# Changing a minibinder against an Oceanidesulfovibrio monooxygenase

The starting design is a 67-residue minibinder with three helices, and it has no well-defined position on its target. That target is an antibiotic biosynthesis monooxygenase from Oceanidesulfovibrio, or possibly one domain of it. All structures and binding outcomes here are computed, and none is measured.

Target sequence: MVMSDDAVIVLAMLTFKNGLPREVRDFLPELVAKTRAEAGCIRYVPHLPSENDSKLYFHEEWENATALEKHAASEHLKKFRELAAPHLVDGKSDVTLWRAIA

Starting binder sequence: EEEETKAERIERLREELIELIKKSGNPNIRGNFRAILAKMEDEDDDDVVEEVLEILIAIAIWVIAQQ

Predicted starting complex, target first:
């Protein structure tokens, strides 16, 4: 029985009104590079569905909650949100936090 | 009637976060959240504010659950 406050798994889904906007797609390499350079970033991978570009799905892993808190306030994530928000269905993203079970 | 404005939702999220911070009783969570909340008071983009609040709420819930 080990309760770990170490790794935080994040699964984040964004759904776009009219597919992945070009300006969002063009910014993703910078977002990913800067995020992966953050202290405590273990994994940061955006995905598209195999059949379309209507959703963007981030699979993330952070060493601890503090690392994720700092990421949430980062300038590169703020820029991404500004680019993405006008195009999101209901102006929303679906962000959930998980812990590993195996 | 159930449709709230962005501003109303942001206010609700701020209140929810404050309650979660109180419930946790954890001063380390409070310190980090204060700095971010202060930054959000100066933020003009409501979409950015809303998303940051949602993330902080999710983090607070996760931390409380790990106790």
């Amino acid at each position: 029985m080990v309760m770990s406050d170490d790794a935080v798994i994040v699964l984040a889904m964004l759904t776009f009104k009219n597919g992945l906007p070009r300006e969002v797609r063009d910014f993703l390499p910078e977002l990913v590079a800067k995020t992966r350079a953050e202290a405590g970033c273990i994994r940061y991978v955006p995905h598209l569905p195999s059949e379309n570009d209507s959703k963007l799905y981030f699979h993330e892993e952070w060493e601890n909650a503090t690392a994720l808190e700092k990421h949430a306030a980062s300038e590169h994530l703020k820029k991404f949100r500004e680019l993405a928000a006008p195009h999101l269905v209901d102006g929303k993203s679906d962000v959930t936090l998980w812990r590993a079970i195996a | 009637e159930e449709e709230e404005t962005k501003a109303e939702r942001i206010e609700r999220l701020r209140e929810e976060l404050i309650e979660l911070i109180k419930k946790s009783g954890n001063p380390n969570i409070r310190g980090n959240f204060r700095a971010i909340l202060a930054k959000m008071e100066d933020e003009d983009d409501d979409d950015v504010v809303e998303e940051v609040l949602e993330i902080l709420i999710a983090i607070a819930i996760w931390v409380i659950a790990q106790q």

Every change is made in the binder, and each variant is compared with its parent, the best design up to that point.

## N to R at position 32, V to Q at 48, E to W at 51, I to M at 59

In the prediction, these changes seem to hurt binding. The first lies in helix 2 and the others in helix 3. Neither design docks reliably, so contacts cannot explain the loss, and the parent stays.

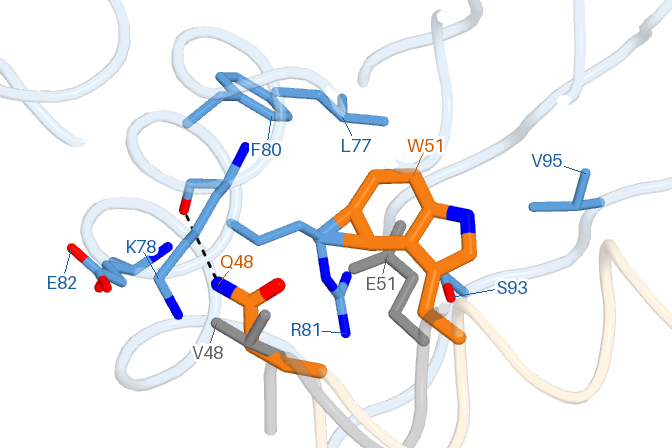
The changes E to W at 51 and V to Q at 48 near target L77, K78 and R81, with old side chains gray, new ones orange and target residues blue. Here and below, any dashes link polar atoms that lie close in one sampled model; the text follows the consensus of the predictions, so the two can differ.

## N to L at position 32, K to E at 39

This pair leaves the binder's predicted hold looser. Helix 2 trades an amide for a hydrophobic group and reverses a charge, but still finds no definite placement. Both changes are dropped.

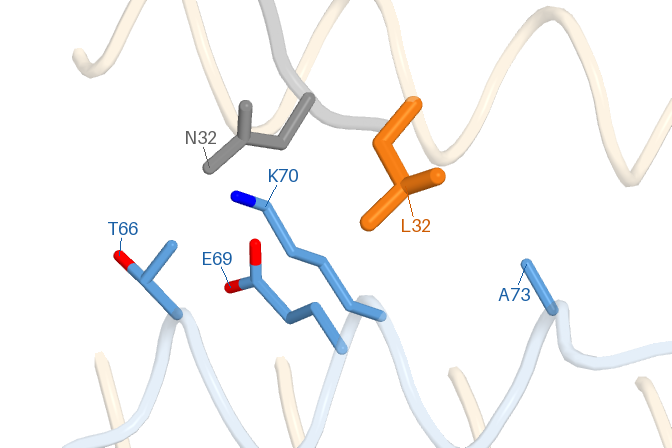
N to L at 32, with target T66, E69, K70 and A73.

## I to Q at position 36, E to F at 50, A to D at 65

With these changes, the binder is predicted to grip worse. Helix 2 gains a polar group, and helix 3 an aromatic ring and a relocated acid. The docking remains too uncertain to interpret, and none is kept.

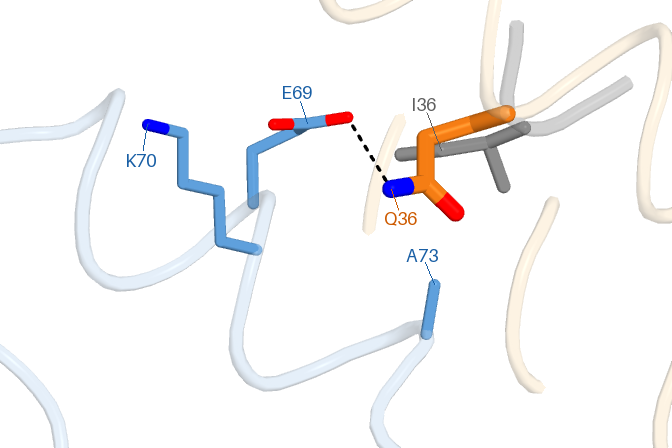
I to Q at 36, with target E69, K70 and A73.

## K to E at position 39, I to L at 55, Q to E at 66

The computed outcome for target engagement is a loss. The binder becomes more acidic in helices 2 and 3, and position 55 changes shape while staying hydrophobic. There is no trustworthy interface to show which matters, and the parent stands.

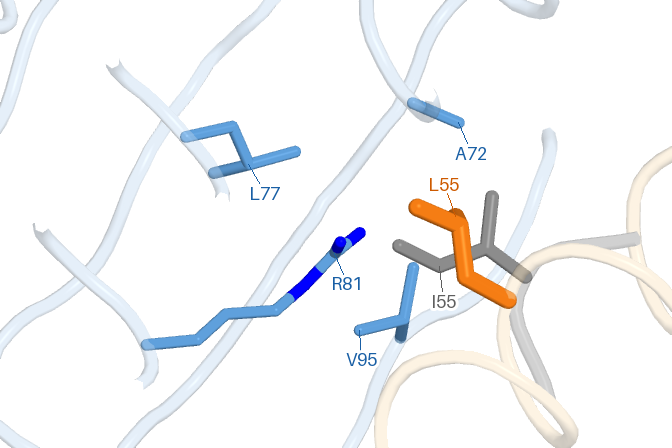
I to L at 55, with target A72, L77, R81 and V95.

## K to R at position 6, E to K at 43, I to T at 59

These changes seem to weaken modelled binding. They keep a positive charge in helix 1, reverse a loop charge and put a small polar residue in helix 3. The binder remains unplaced, and the variant is discarded.

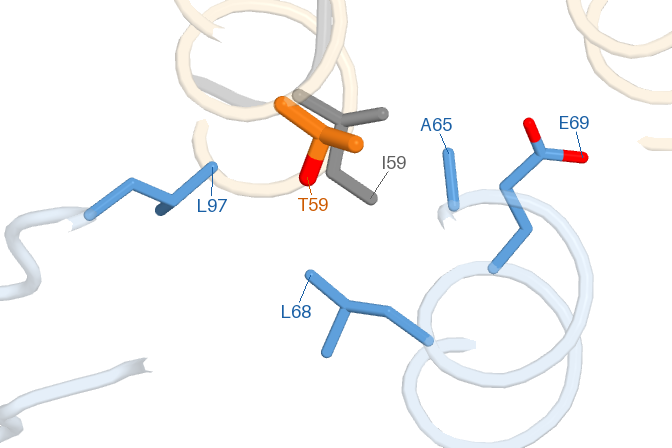
I to T at 59, with target A65, L68, E69 and L97.

## E to K at position 43, D to I at 45

This pair loosens the predicted hold. It removes two acids from the loop before helix 3 without settling the binder on the target, so the cause is unclear. The starting design remains the parent.

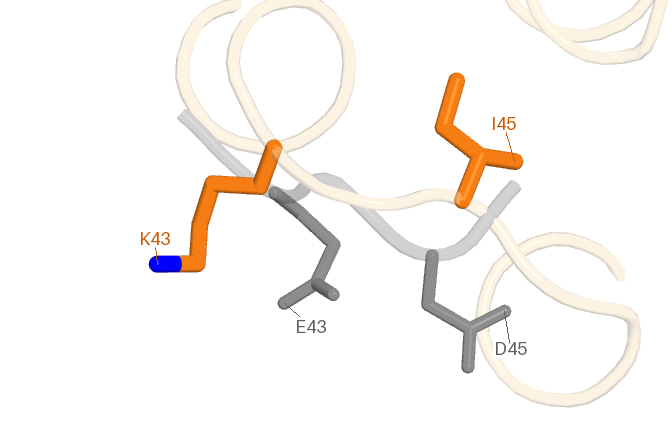
E to K at 43 and D to I at 45, with the old binder laid onto the new pose and no target residue near enough to draw.

## R to E at position 34, I to D at 36

With these helix 2 changes, the binder is predicted to grip better, and the variant becomes the parent. It now docks in a definite way. Binder E34 makes no lasting contact, while binder D36 rests against target E69. Neighboring acids normally repel, so these contacts do not explain the gain, and neither change can be credited alone.

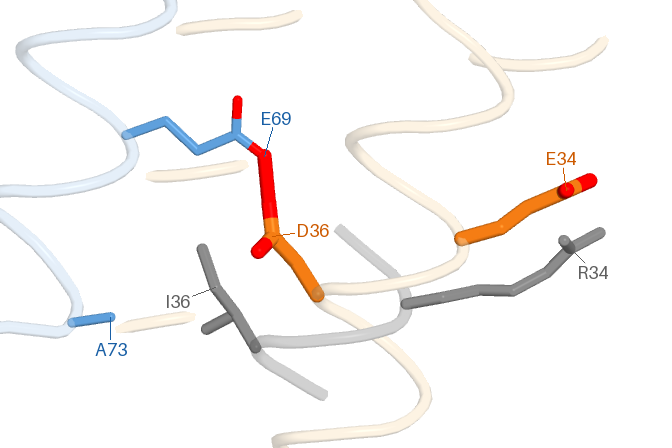
I to D at 36 and R to E at 34, with target E69 and A73.

## N to Y at position 32, V to I at 52

The predicted outcome for engagement is a loss. In the parent, binder N32 grazes target T66 and E69, and binder V52 grazes target A72. With larger residues at both positions, the defined docking disappears, perhaps for lack of room. The parent stays.

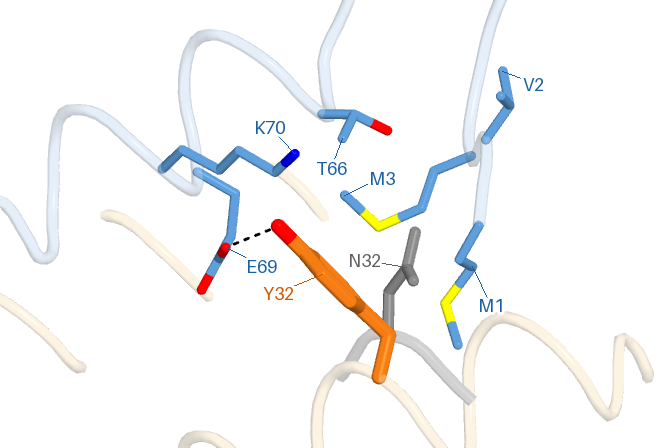
N to Y at 32, with target T66, E69 and K70.

## V to W at position 48, E to F at 51

These helix 3 changes seem to help predicted binding greatly, and both are carried forward. Binder V48 lies against target K78 only, whereas W48 spreads across target L77, K78 and R81. Binder F51 gives up the glutamate's salt bridge to target R81 and hydrogen bond to target S93, and packs against L77 and R81.

Lysine and arginine have long hydrocarbon stems, so a patch that looks charged can still suit aromatic rings, which probably contributes here. Elsewhere, binder N32 settles against target E69 and binder I55 against target V95, while binder I59 leaves target A65.

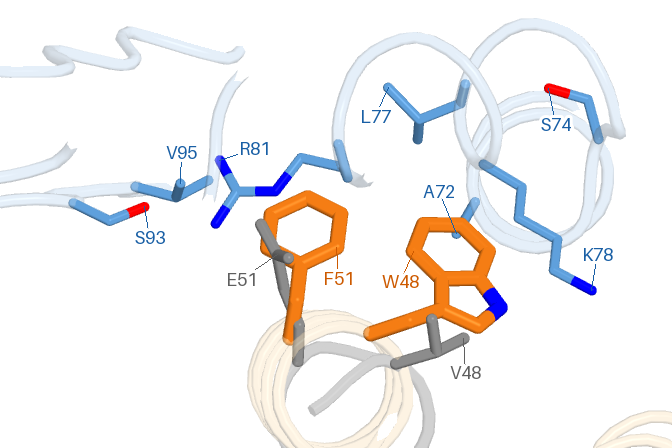
V to W at 48 and E to F at 51, with target L77, K78, R81 and S93.

## D to H at position 45, F to Q at 51

This pair leaves the modelled hold looser and is dropped. In the binder's loop, H45 only brushes target E82, removing the like-charge encounter made by D45. However, binder Q51 keeps only target R81 and loses L77, and the salt bridge from binder K39 to target E75 breaks. Uncovering the leucine plausibly costs more than the charge relief returns.

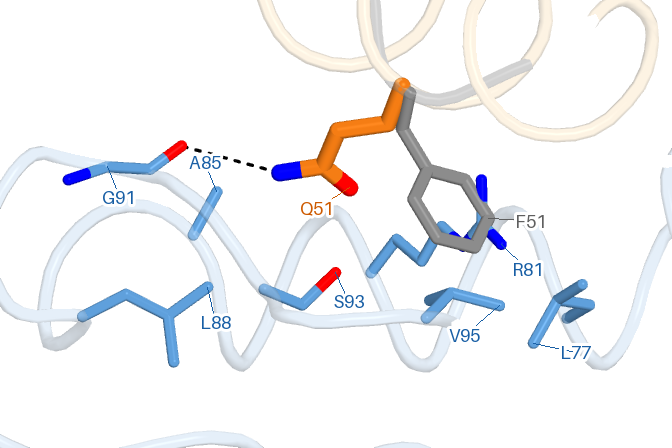
F to Q at 51, with target L77 and R81.

## A to K at position 58

With this single change, the binder is predicted to grip better, and the variant becomes the parent. Binder A58, in helix 3, touches only L97 on a target strand. K58 lies along target V95 and L97 and hydrogen bonds to the V95 backbone. Lysine likely suits this spot because its stem covers hydrophobic residues while its tip finds a polar partner. Binder W48 also reaches target A73, and binder I59 regains target A65.

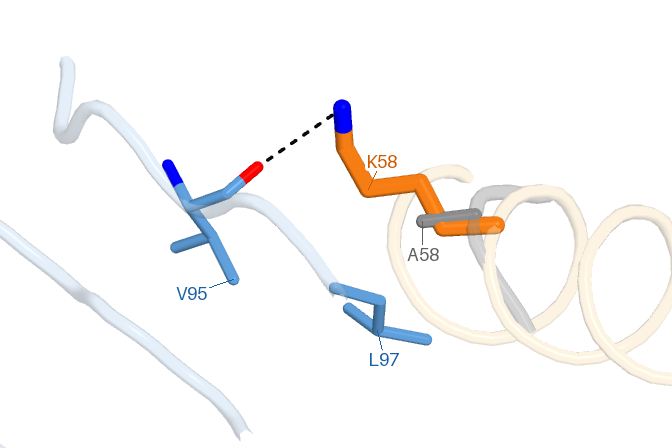
A to K at 58, with target V95 and L97.

## K to R at position 23, S to L at 24, I to L at 29, W to F at 62

The computed outcome for engagement is an improvement, and all four changes are kept. Binder positions 23 and 24 make no persistent target contact before or after. In helix 2, binder L29 packs against target A65 and T66, where I29 has no stable partner, and binder N32 gains a hydrogen bond to target E69.

In helix 3, binder F62 retains the tryptophan's contacts with target V8, L97, W98 and R99, losing only A7. Better seating of helix 2 is a reasonable explanation, although no change is tested alone.

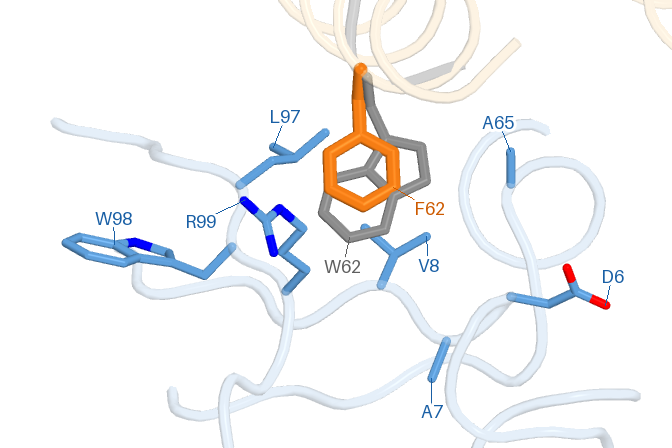
W to F at 62, with target A7, V8, L97, W98 and R99.

## I to Q at position 55, I to V at 59

These helix 3 changes seem to hurt predicted binding badly, and the parent stays. Binder I55 sits against target A72 and V95, which Q55 hardly reaches. The shorter V59 keeps target A65 and L68 but loses E69. Binder N32 also loses its packing and hydrogen bond with target E69, and binder K58 stops packing on target V95. Together, the isoleucines appear to supply hydrophobic bulk that supports neighboring contacts.

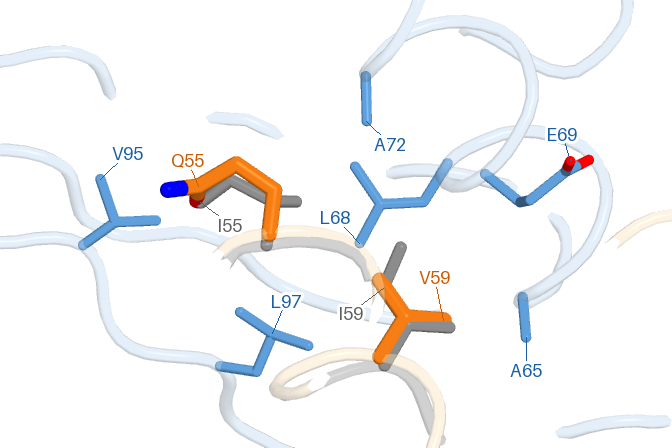
I to V at 59 and I to Q at 55, with target A65, L68, E69, A72 and V95.

## F to H at position 33, K to M at 39

These helix 2 changes leave the predicted hold about as it was, and are not adopted. Binder H33 lies against target E69 as F33 does. Binder M39 forfeits the salt bridge to target E75, and binder L56 loses touch with target E69. That salt bridge looks dispensable, unless the histidine offsets its loss.

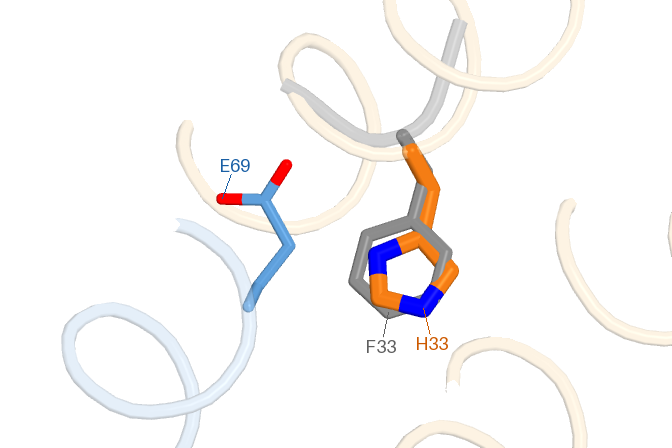
F to H at 33, with target E69.

## L to V at position 29, I to F at 59

With this pair, the binder is predicted to grip far worse, and the variant is discarded. In the parent, binder L29 covers target A65 and T66, and binder I59 covers target A65, L68 and E69. The variant has no reliable placement at all. Valine may be too short or phenylalanine too bulky, but the two effects cannot be separated.

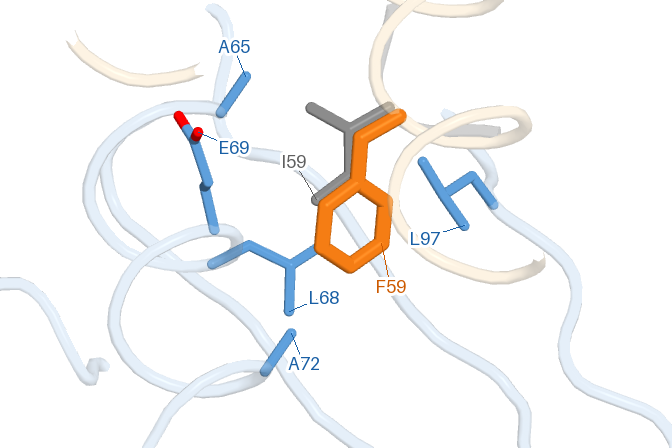
I to F at 59, with target A65, L68, E69 and L97.

## E to P at position 1, F to T at 33, D to I at 36

The modelled outcome for engagement is an improvement, and this variant becomes the parent. Binder position 1 makes no steady contact either way. Binder F33 only leans on target E69, whereas T33 makes hydrogen bonds to it, including through the backbone. Restoring binder I36 removes an acid beside target E69 and gives packing against both E69 and A73.

Helix 2 now seems better matched to this glutamate, though the credit cannot be divided. Binder L29 also reaches target E69, and binder N32 shifts its packing from E69 to target T66 and K70. Binder K58 loses its packing on target V95.

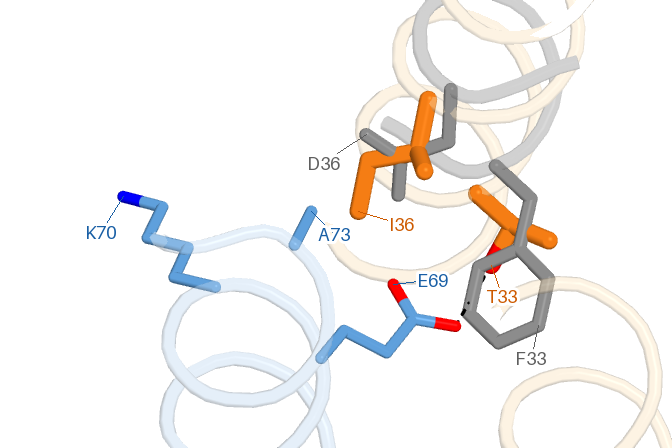
D to I at 36 and F to T at 33, with target E69, K70 and A73.

## F to M at position 62

This change seems to matter little for predicted binding, and the parent keeps F62. Binder M62 still packs against target V8 and L97 but lets go of W98 and R99. This suggests that covering V8 and L97 is the main job here, and that it does not require a ring.

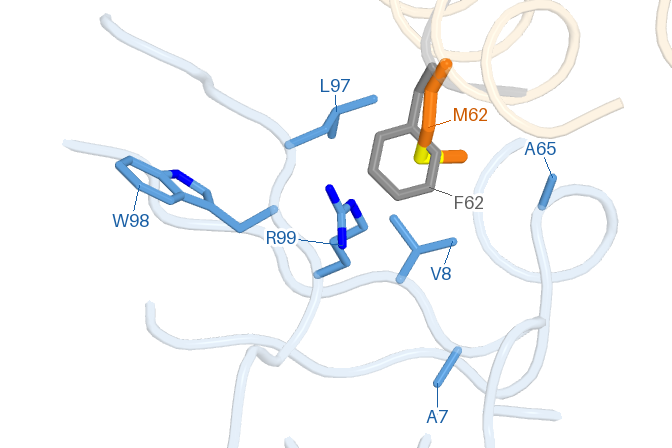
F to M at 62, with target V8, L97, W98 and R99.

## T to E at position 33, I to E at 36

This pair leaves the predicted hold far looser and is rejected. Binder E33 keeps the backbone hydrogen bond to target E69 but loses the threonine's other bond and presses a negative charge against that acid. Binder E36 touches only target A73. Binder L29 loses target T66, and binder N32 loses target T66 and K70, although binder K58 regains packing on target V95.

Repulsion and lost packing along helix 2 are likely causes. Still, D36 arrives in an earlier improved variant, so an acid at 36 is not always ruinous.

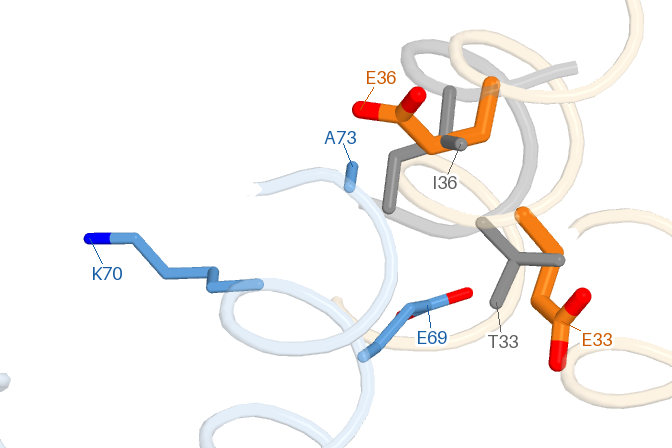
I to E at 36 and T to E at 33, with target E69, K70 and A73.

## L to Y at position 29, I to K at 59

With these changes, the binder is predicted to grip far worse, and the parent stays. Binder Y29 keeps target T66 but loses A65 and E69. Binder K59 forms a salt bridge with target E69 and still touches A65, but gives up target L68 and L97. Binder N32 loses its hydrogen bond to target E69 and its contact with K70. The new salt bridge apparently cannot make up for the disrupted fit.

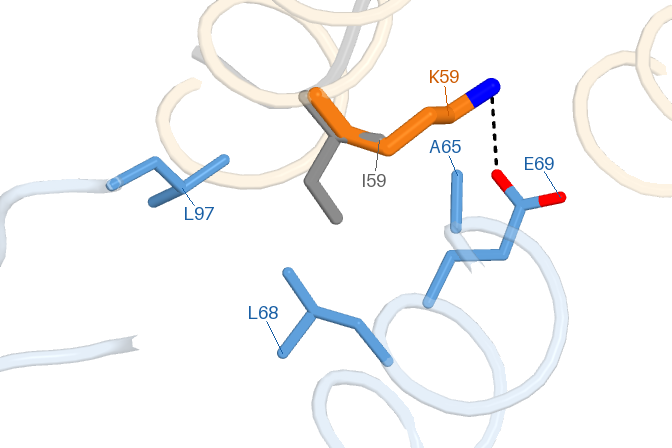
I to K at 59, with target A65, L68, E69 and L97.

## The resulting design

The best design is the variant with E to P at position 1, F to T at 33 and D to I at 36. It also inherits R23, L24, L29, E34, W48, F51, K58 and F62. It is predicted to bind far better than the start, with a confidently modelled interface.

Final binder sequence: PEEETKAERIERLREELIELIKRLGNPNLRGNTEAILAKMEDEDDDDWVEFVLEILIKIAIFVIAQQ

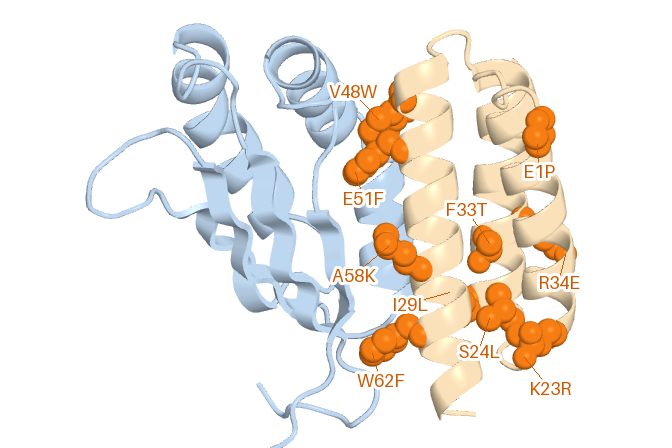
The whole final complex, with the target pale blue, the binder pale orange and side chains that differ from the start as orange spheres.

## What this target wants from a binder

The predictions favor broad hydrophobic coverage from binder helix 3. That means large aromatics at 48 and 51, over target L77 and the stems of K78 and R81, and isoleucines at 55 and 59, which bridge from target A65, L68 and A72 to V95 and L97. Binder K58 reaches the target V95 backbone, a gain shown by a single change. At binder 62, F or M serves to cover target V8 and L97.

On binder helix 2, the predictions favor uncharged residues around target E69: L29 and I36 for packing, and N32 and T33 for hydrogen bonds. Binder L56 also packs against that glutamate. In the binder's loop, E43 pairs with target K78, while D45 remains close to the like charge of target E82.

The predictions disfavor acids at binder 33 and 36 together, glutamine at 51 or 55, and replacing N32, L29 or I59 with the residues tried. Each of these warnings comes from variants with several changes, so it applies most firmly to those combinations. Overall, the modelled interface favors well-fitted packing and hydrogen bonds over salt bridges gained at their expense.